# Nanobody substitutions at the strand surface of a DUF5348 protein

The surface covered by this nanobody is built mostly from β-strands of its target, a DUF5348 domain-containing protein from Sporolactobacillus. It offers exposed backbone, hydrophobic side chains and acidic groups, and it includes the target's C-terminal end.

Target sequence: MNTPDEMYYNPERDRWTVDYQGHPCELHCGIGFDLIVGYYYLNCTLEFGNCWYVFTEGVRFNLNKKQRYQVIL

Starting nanobody: EVQLLESGGGEVQPGGSLRLSCAASGFTSSGSRMSWYRQAPGKQREWVSVIGPDGLTSYAESVKGRFTISRDNAKNTLYLQMSSLRAEDTAVYYCAKLSFSPGDAANYWGQGTLVTVKP

Backbone model:
Amino acid sequence: MNTPDEMYYNPERDRWTVDYQGHPCELHCGIGFDLIVGYYYLNCTLEFGNCWYVFTEGVRFNLNKKQRYQVIL
Amino acid sequence: EVQLLESGGGEVQPGGSLRLSCAASGFTSSGSRMSWYRQAPGKQREWVSVIGPDGLTSYAESVKGRFTISRDNAKNTLYLQMSSLRAEDTAVYYCAKLSFSPGDAANYWGQGTLVTVKP
């Protein structure tokens, strides 16, 4: 099933989390997913350096801790 | 108990082909989201391809049209068919299984298999 899940930041745990099948699951660094941006799907991995970012096609995009993202895990 | 064992790496000339295999044990791979990642020397590990439980696939833009992910459910084995290989494809290739446990989503990783595309 390719239904998108919502990925959001939990500041209390400093972790990005998805609600997977009705249950919150923390995402570990290195995990891959499709990030939905408009009509486009980005094949990316979740990473942490100086900040949280996704890594896709050799490029880093910083994640906005206030933004909720649609992902396909 | 979950084990992933990659094989099929080696040296190849530019334009050549290789098929990587990932033998899975301790779980049924057809019910899992299975991926190939790669890591070139000095570079971050990157996601290459994925096949979901529903059989739908996705690819990094840099490999689309050249790489094909598949699996053989009878052998519980994941494959990556690589063609039109280029020097920039040189990397250690890793098989990964996405695992969900209470509160967590994380990959189980294989040990990797080296692919070298000669200059």
């Amino acid at each position: 099933m390719n239904t998108p899940d919502e990925m959001y930041y939990n500041p209390e745990r400093d972790r990005w989390t998805v609600d997977y099948q009705g249950h919150p699951c923390e995402l570990h660094c290195g995990i891959g997913f499709d990030l939905i941006v408009g009509y486009y799907y980005l094949n990316c991995t979740l990473e942490f350096g100086n900040c949280w970012y996704v890594f896709t096609e050799g490029v880093r995009f910083n994640l906005n801790k206030k933004q909720r993202y649609q992902v396909i895990l | 108990e979950v084990q992933l064992l990659e094989s099929g790496g080696g040296e190849v000339q530019p334009g050549g082909s290789l098929r990587l295999s990932c033998a899975a044990s301790g779980f049924t791979s057809s019910g899992s989201r299975m991926s190939w990642y790669r890591q070139a020397p000095g570079k971050q590990r990157e996601w290459v391809s994925v096949i979901g439980p529903d059989g739908l696939t996705s690819y990094a833009e840099s490999v689309k049209g050249r790489f094909t992910i598949s699996r053989d459910n009878a052998k519980n084995t994941l494959y990556l068919q690589m063609s039109s290989l280029r020097a920039e494809d040189t990397a250690v290739y890793y098989c990964a299984k996405l695992s969900f446990s209470p509160g967590d989503a994380a990959n189980y990783w294989g040990q990797g298999t080296l692919v070298t595309v000669k200059p």

All structures and binding changes described here are a computational model's predictions, not experimental observations. Residues are numbered sequentially along each chain, not by an antibody scheme, and belong to the nanobody unless marked as the target's.

At the start, CDR3 pairs its backbone with target E26 and H28, CDR1 reaches the target's C-terminus, and framework residues Q44 and W47 rest against the strands. Each design is made from, and compared with, the current lead, which is initially the starting nanobody.

## Design 1: D54→N

D54 in CDR2 hydrogen-bonds to target N2. With asparagine here, the modelled interface deteriorates, and the starting nanobody is kept. The variant cannot be placed reliably on the target. Because the two side chains are similar in shape, the negative charge may be what matters.

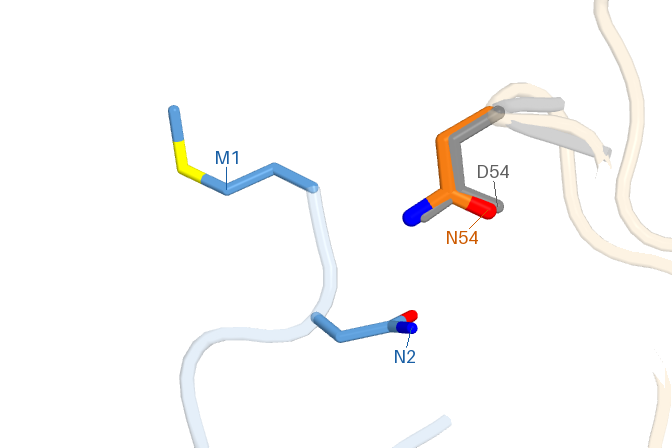
D54→N overlaid on the earlier pose near target M1 and N2, with the old side chain gray, the new one orange and target residues blue. In every panel, a dashed line is a polar contact in that particular model; the text follows the consensus of the predictions, so the two can differ.

## Design 2: R33→M, G52→R, A106→Y

R33 in CDR1 hydrogen-bonds to the backbone of target I72 and L73. G52 in CDR2 has no stable contact, and A106 in CDR3 lies against target H28. Together the substitutions are expected to enhance affinity, and this design becomes the current lead.

R52 forms a salt bridge with target D34 and a hydrogen bond to the backbone of target L73. M33 rests on target Y20 and L73, Y106 stays against target H28, and L98 loses contact with target L73. The new charge pair is a plausible source of the gain, although no substitution is tested alone.

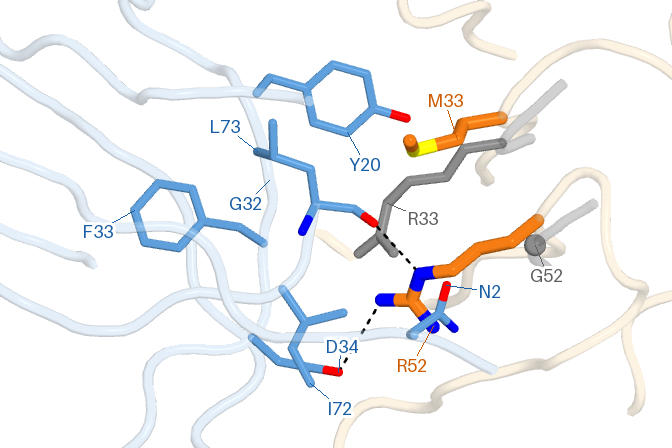
R33→M and G52→R beside target Y20, D34, I72 and L73.

## Design 3: D54→Q, D104→Y, N107→Y

D54 now only grazes target M1 and N2. In CDR3, D104 hydrogen-bonds to target H28 near the like-charged target E26, and N107 brushes target G30 and I31. The combination is predicted to be severely damaging and is dropped. No dependable binding geometry emerges, so contacts cannot show which change is responsible.

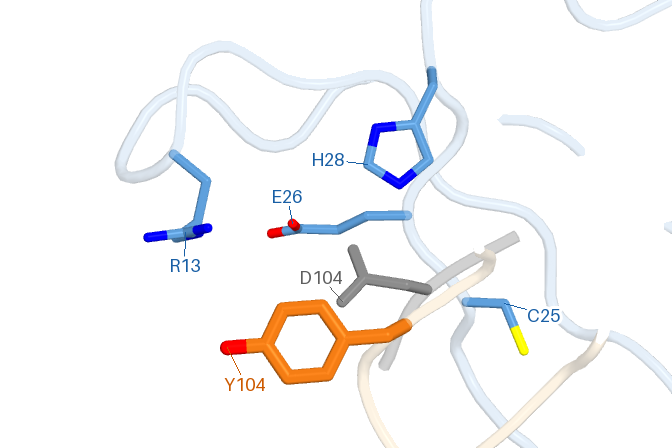
D104→Y with target R13, C25, E26 and H28.

## Design 4: D54→I, N107→S

Both original residues make marginal contacts, D54 with target M1 and N2, and N107 with target G30 and I31. The modelled interface deteriorates sharply, leaving the current lead in place. The variant's position on the target is uncertain. Losing aspartate 54 may again contribute, but its effect cannot be separated from that of N107→S.

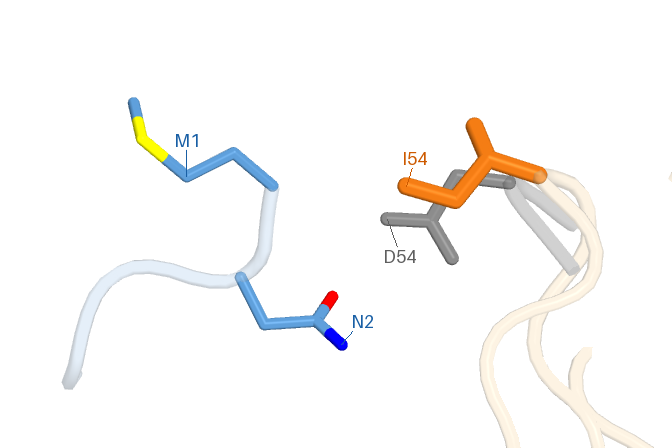
D54→I superimposed on the earlier pose, next to target M1 and N2.

## Design 5: M33→R, D104→L

M33 sits against target Y20 and L73, while D104 hydrogen-bonds to target H28 close to the acidic target E26. This pair is predicted to be advantageous, and both substitutions are carried forward.

L104 packs against target E26, and N107 gains a hydrogen bond to the backbone of target G30. The restored R33 makes only light contact with target G32, F33 and L73. Exchanging charge repulsion for packing at position 104 is a likely explanation, though R33 may share the credit.

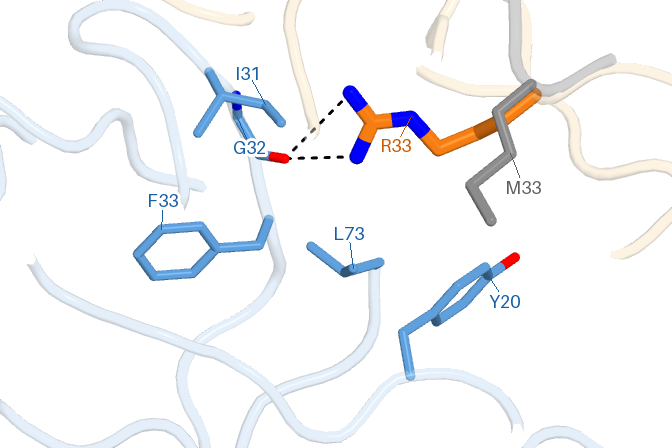
M33→R among target Y20, G32, F33 and L73.

## Design 6: R33→F, S58→H

R33 skims target G32, F33 and L73, and S58 in CDR2 just reaches target N43. The changes are expected to reduce affinity, so design 5 remains the current lead.

The new phenylalanine lies on target Y20 and L73, and H58 hydrogen-bonds to target D34 and N43. However, N107 loses its bond to target G30. The added contacts may not make up for that loss or for the missing positive charge.

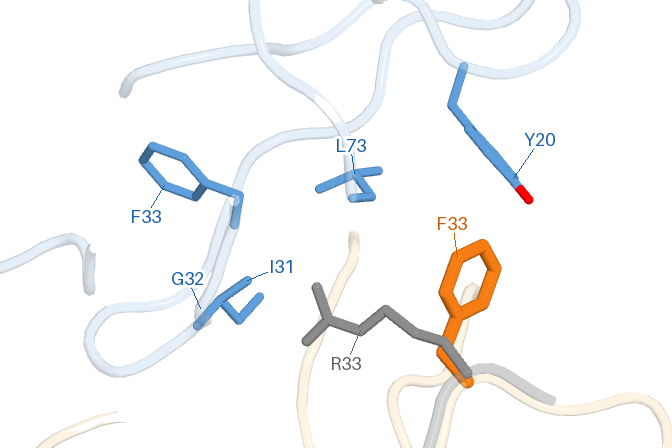
R33→F with target Y20, G32, F33 and L73.

## Design 7: R52→L, F100→M

R52 pairs with target D34 and hydrogen-bonds to the backbone of target I72 and L73. F100 in CDR3 leans on target Y20. A large reduction in affinity is expected, and neither substitution is kept.

L52 touches target N2, and M100 meets target Y20 and L73. Hydrogen bonds appear from R33 to target I72, D54 to target N2 and G103 to target P24. The loss of R52's polar contacts probably outweighs these gains, though removing the aromatic ring could also matter.

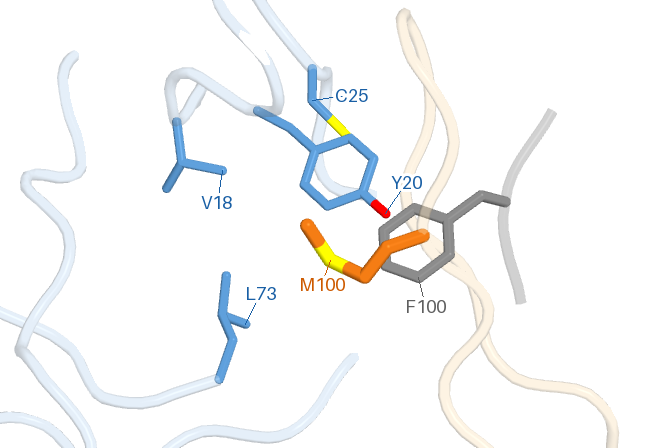
F100→M near target V18, Y20, C25 and L73.

## Design 8: R52→L, A105→K

R52 supplies the salt bridge to target D34, and A105 in CDR3 pairs backbone to backbone with target E26 and H28. The modelled interface deteriorates greatly, and the design is set aside. It has no trustworthy pose to inspect. Leucine cannot form the salt bridge, and lysine may be too long for a site so close to the target backbone.

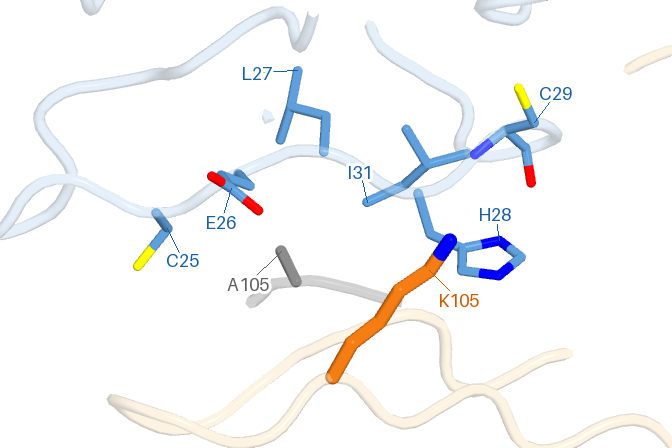
A105→K laid onto the earlier pose, alongside target E26, L27 and H28.

## Design 9: F100→I, A105→S

F100 contacts target Y20, while A105 holds the backbone of target E26 and H28. These substitutions are predicted to be highly damaging, and the current lead stands.

I100 touches target Y20 and C25. S105 bonds to the backbone of target E26 and rests on target L27, but the backbone bond to target H28 is gone. G103 gains a bond to target P24, while L104 loses its packing on target E26. The pattern suggests that CDR3 shifts unfavorably, through either substitution or both.

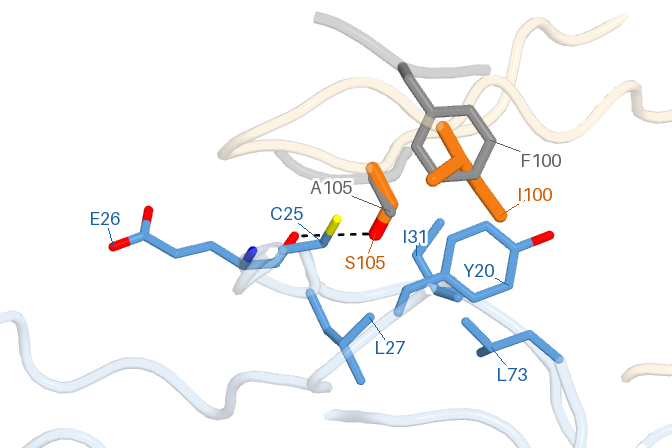
A105→S and F100→I with target Y20, C25, E26 and L27.

## Design 10: L56→S, S58→N, F100→V

L56 in CDR2 has no lasting target contact, S58 lightly touches target N43, and F100 lies against target Y20. The set is expected to reduce affinity and is not adopted. Neither S56 nor N58 engages the target steadily, while V100 still meets target Y20. Valine may cover that ring less well, but an indirect effect on CDR2 is also possible.

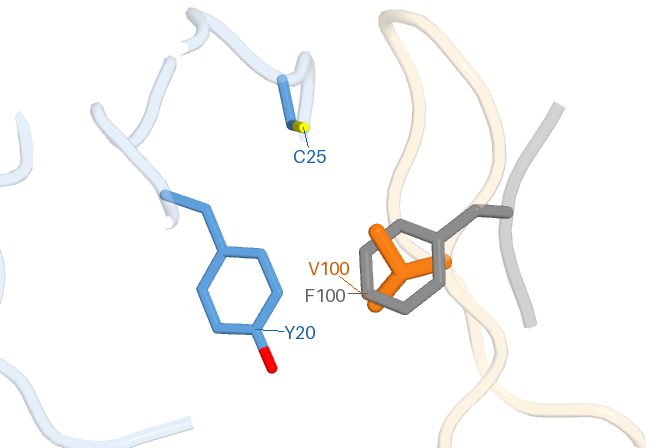
F100→V beside target Y20 and C25.

## Design 11: R52→K, L98→W, Y106→W

R52 engages target D34 and the target's C-terminal backbone. In CDR3, L98 sits on target I31 and L73, and Y106 on target H28. The result is a steep deterioration of the modelled interface, so the current lead is unchanged.

K52 keeps the salt bridge but lacks the backbone hydrogen bonds. Both tryptophans retain the earlier contacts, and W98 adds target Y20. Lysine may be a poor replacement for arginine's branched hydrogen-bonding group, or the larger rings may fit awkwardly.

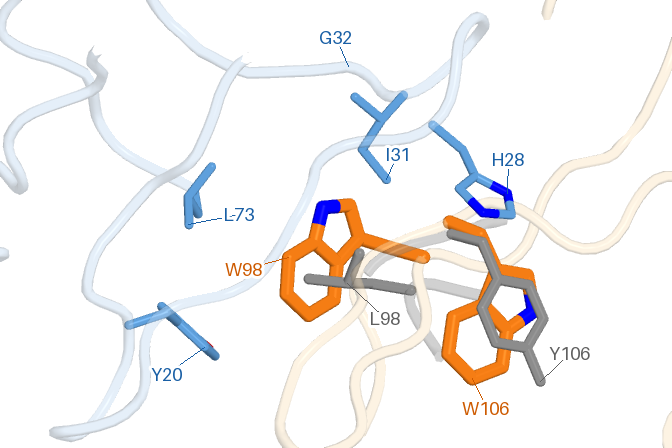
L98→W and Y106→W with target Y20, H28, I31 and L73.

## Design 12: G103→E

G103 in CDR3 makes a backbone hydrogen bond with target E26. Glutamate is predicted to be damaging, and glycine stays. The bond survives, so the contacts do not explain the loss. The loop may need glycine's conformational freedom, or an extra negative charge may be unfavorable near target E26.

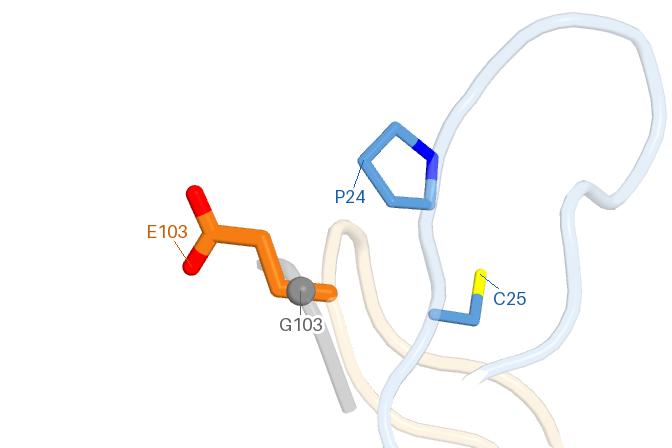
G103→E next to target P24 and C25.

## Design 13: R33→W

R33 has glancing contacts with target G32, F33 and L73. Tryptophan is expected to reduce affinity greatly and is not retained. The model finds no convincing placement for this variant. As with phenylalanine in design 6, a rigid aromatic ring may suit this site less well than a flexible chain.

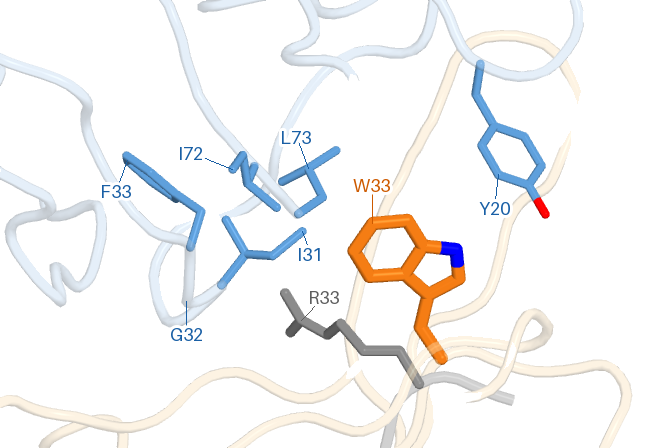
R33→W among target Y20, G32, F33, I72 and L73.

## Design 14: S58→N

S58 makes slight contact with target N43. Asparagine is predicted to be tolerated, with essentially no change, and design 5 continues as the current lead. N58 hydrogen-bonds to target D34, perhaps gaining little over bonding to water. This suggests that the loss in design 10 owes more to L56→S or F100→V.

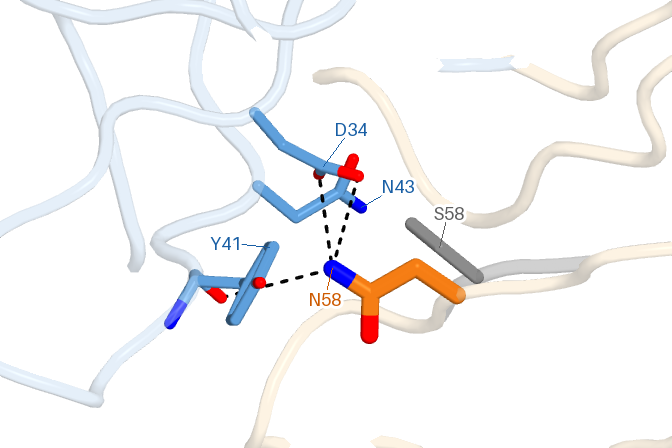
S58→N with target D34, Y41 and N43.

## Design 15: D54→E, L98→D, F100→G

D54 lies at the fringe of target M1 and N2, L98 covers target I31 and L73, and F100 meets target Y20. With all three replaced, the modelled interface deteriorates severely, and the design is discarded. Its binding arrangement is unresolved. Placing a charge against hydrophobic residues and deleting a ring are both plausible costs, and E54 may add to them.

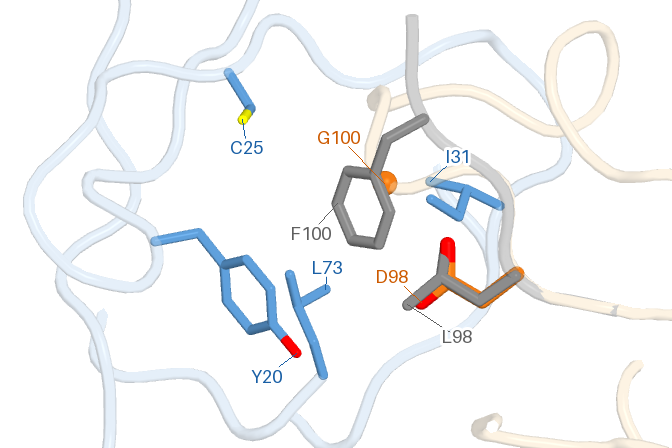
L98→D and F100→G mapped onto the earlier pose, with target Y20, C25, I31 and L73.

## Design 16: P53→A

P53 in CDR2 follows R52 and has no persistent target contact. The modelled interface improves with alanine, making this the current lead.

A53 makes no steady contact either. Elsewhere, R33 gains a hydrogen bond to the backbone of target I72, N107 packs against target I31, and framework W109 meets target G30. Removing proline's backbone constraint may let the nanobody settle more closely.

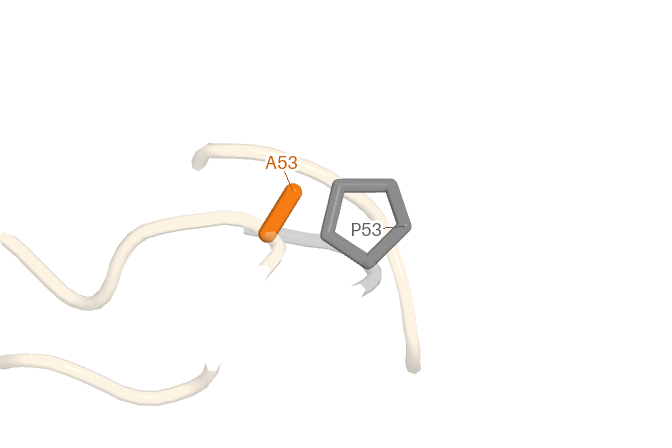
P53→A, with no target residue near enough to be drawn.

## What this target wants from a binder

Design 16 is the best overall, with a modelled interface that is confidently placed and greatly improved over the start. It carries G52→R, P53→A, D104→L and A106→Y.

Final nanobody: EVQLLESGGGEVQPGGSLRLSCAASGFTSSGSRMSWYRQAPGKQREWVSVIRADGLTSYAESVKGRFTISRDNAKNTLYLQMSSLRAEDTAVYYCAKLSFSPGLAYNYWGQGTLVTVKP

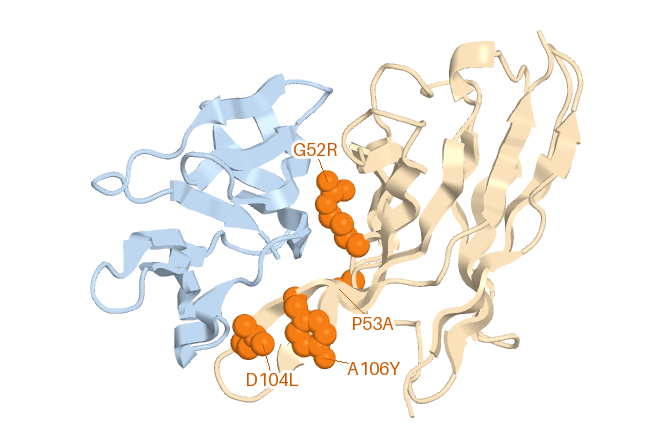
The final complex, with the target pale blue, the nanobody pale orange and side chains that differ from the start as orange spheres.

The predictions favor arginines at positions 33 and 52, both of which form salt bridges with target D34 in the final model. Nearby, they favor alanine over proline at 53 and retaining aspartate at 54.

In CDR3, they favor small G103 and A105 for backbone pairing with target E26 and H28. Hydrophobic or aromatic side chains surround this pairing: L98 on target I31 and L73, F100 on target Y20, L104 on target E26 and H28, and Y106 on target H28. N107 adds a hydrogen bond to target G30. Most of these preferences rest on combined substitutions.

The framework contacts are never varied. Q44 hydrogen-bonds to target Y53 and R60, W47 to target N43 and the E61 backbone to target E57, while W109 rests on target G30.

The predictions argue against acidic side chains near target E26, aromatic rings at 33, and combinations that remove R52, F100 or A105. Extra contacts alone do not ensure better predicted affinity.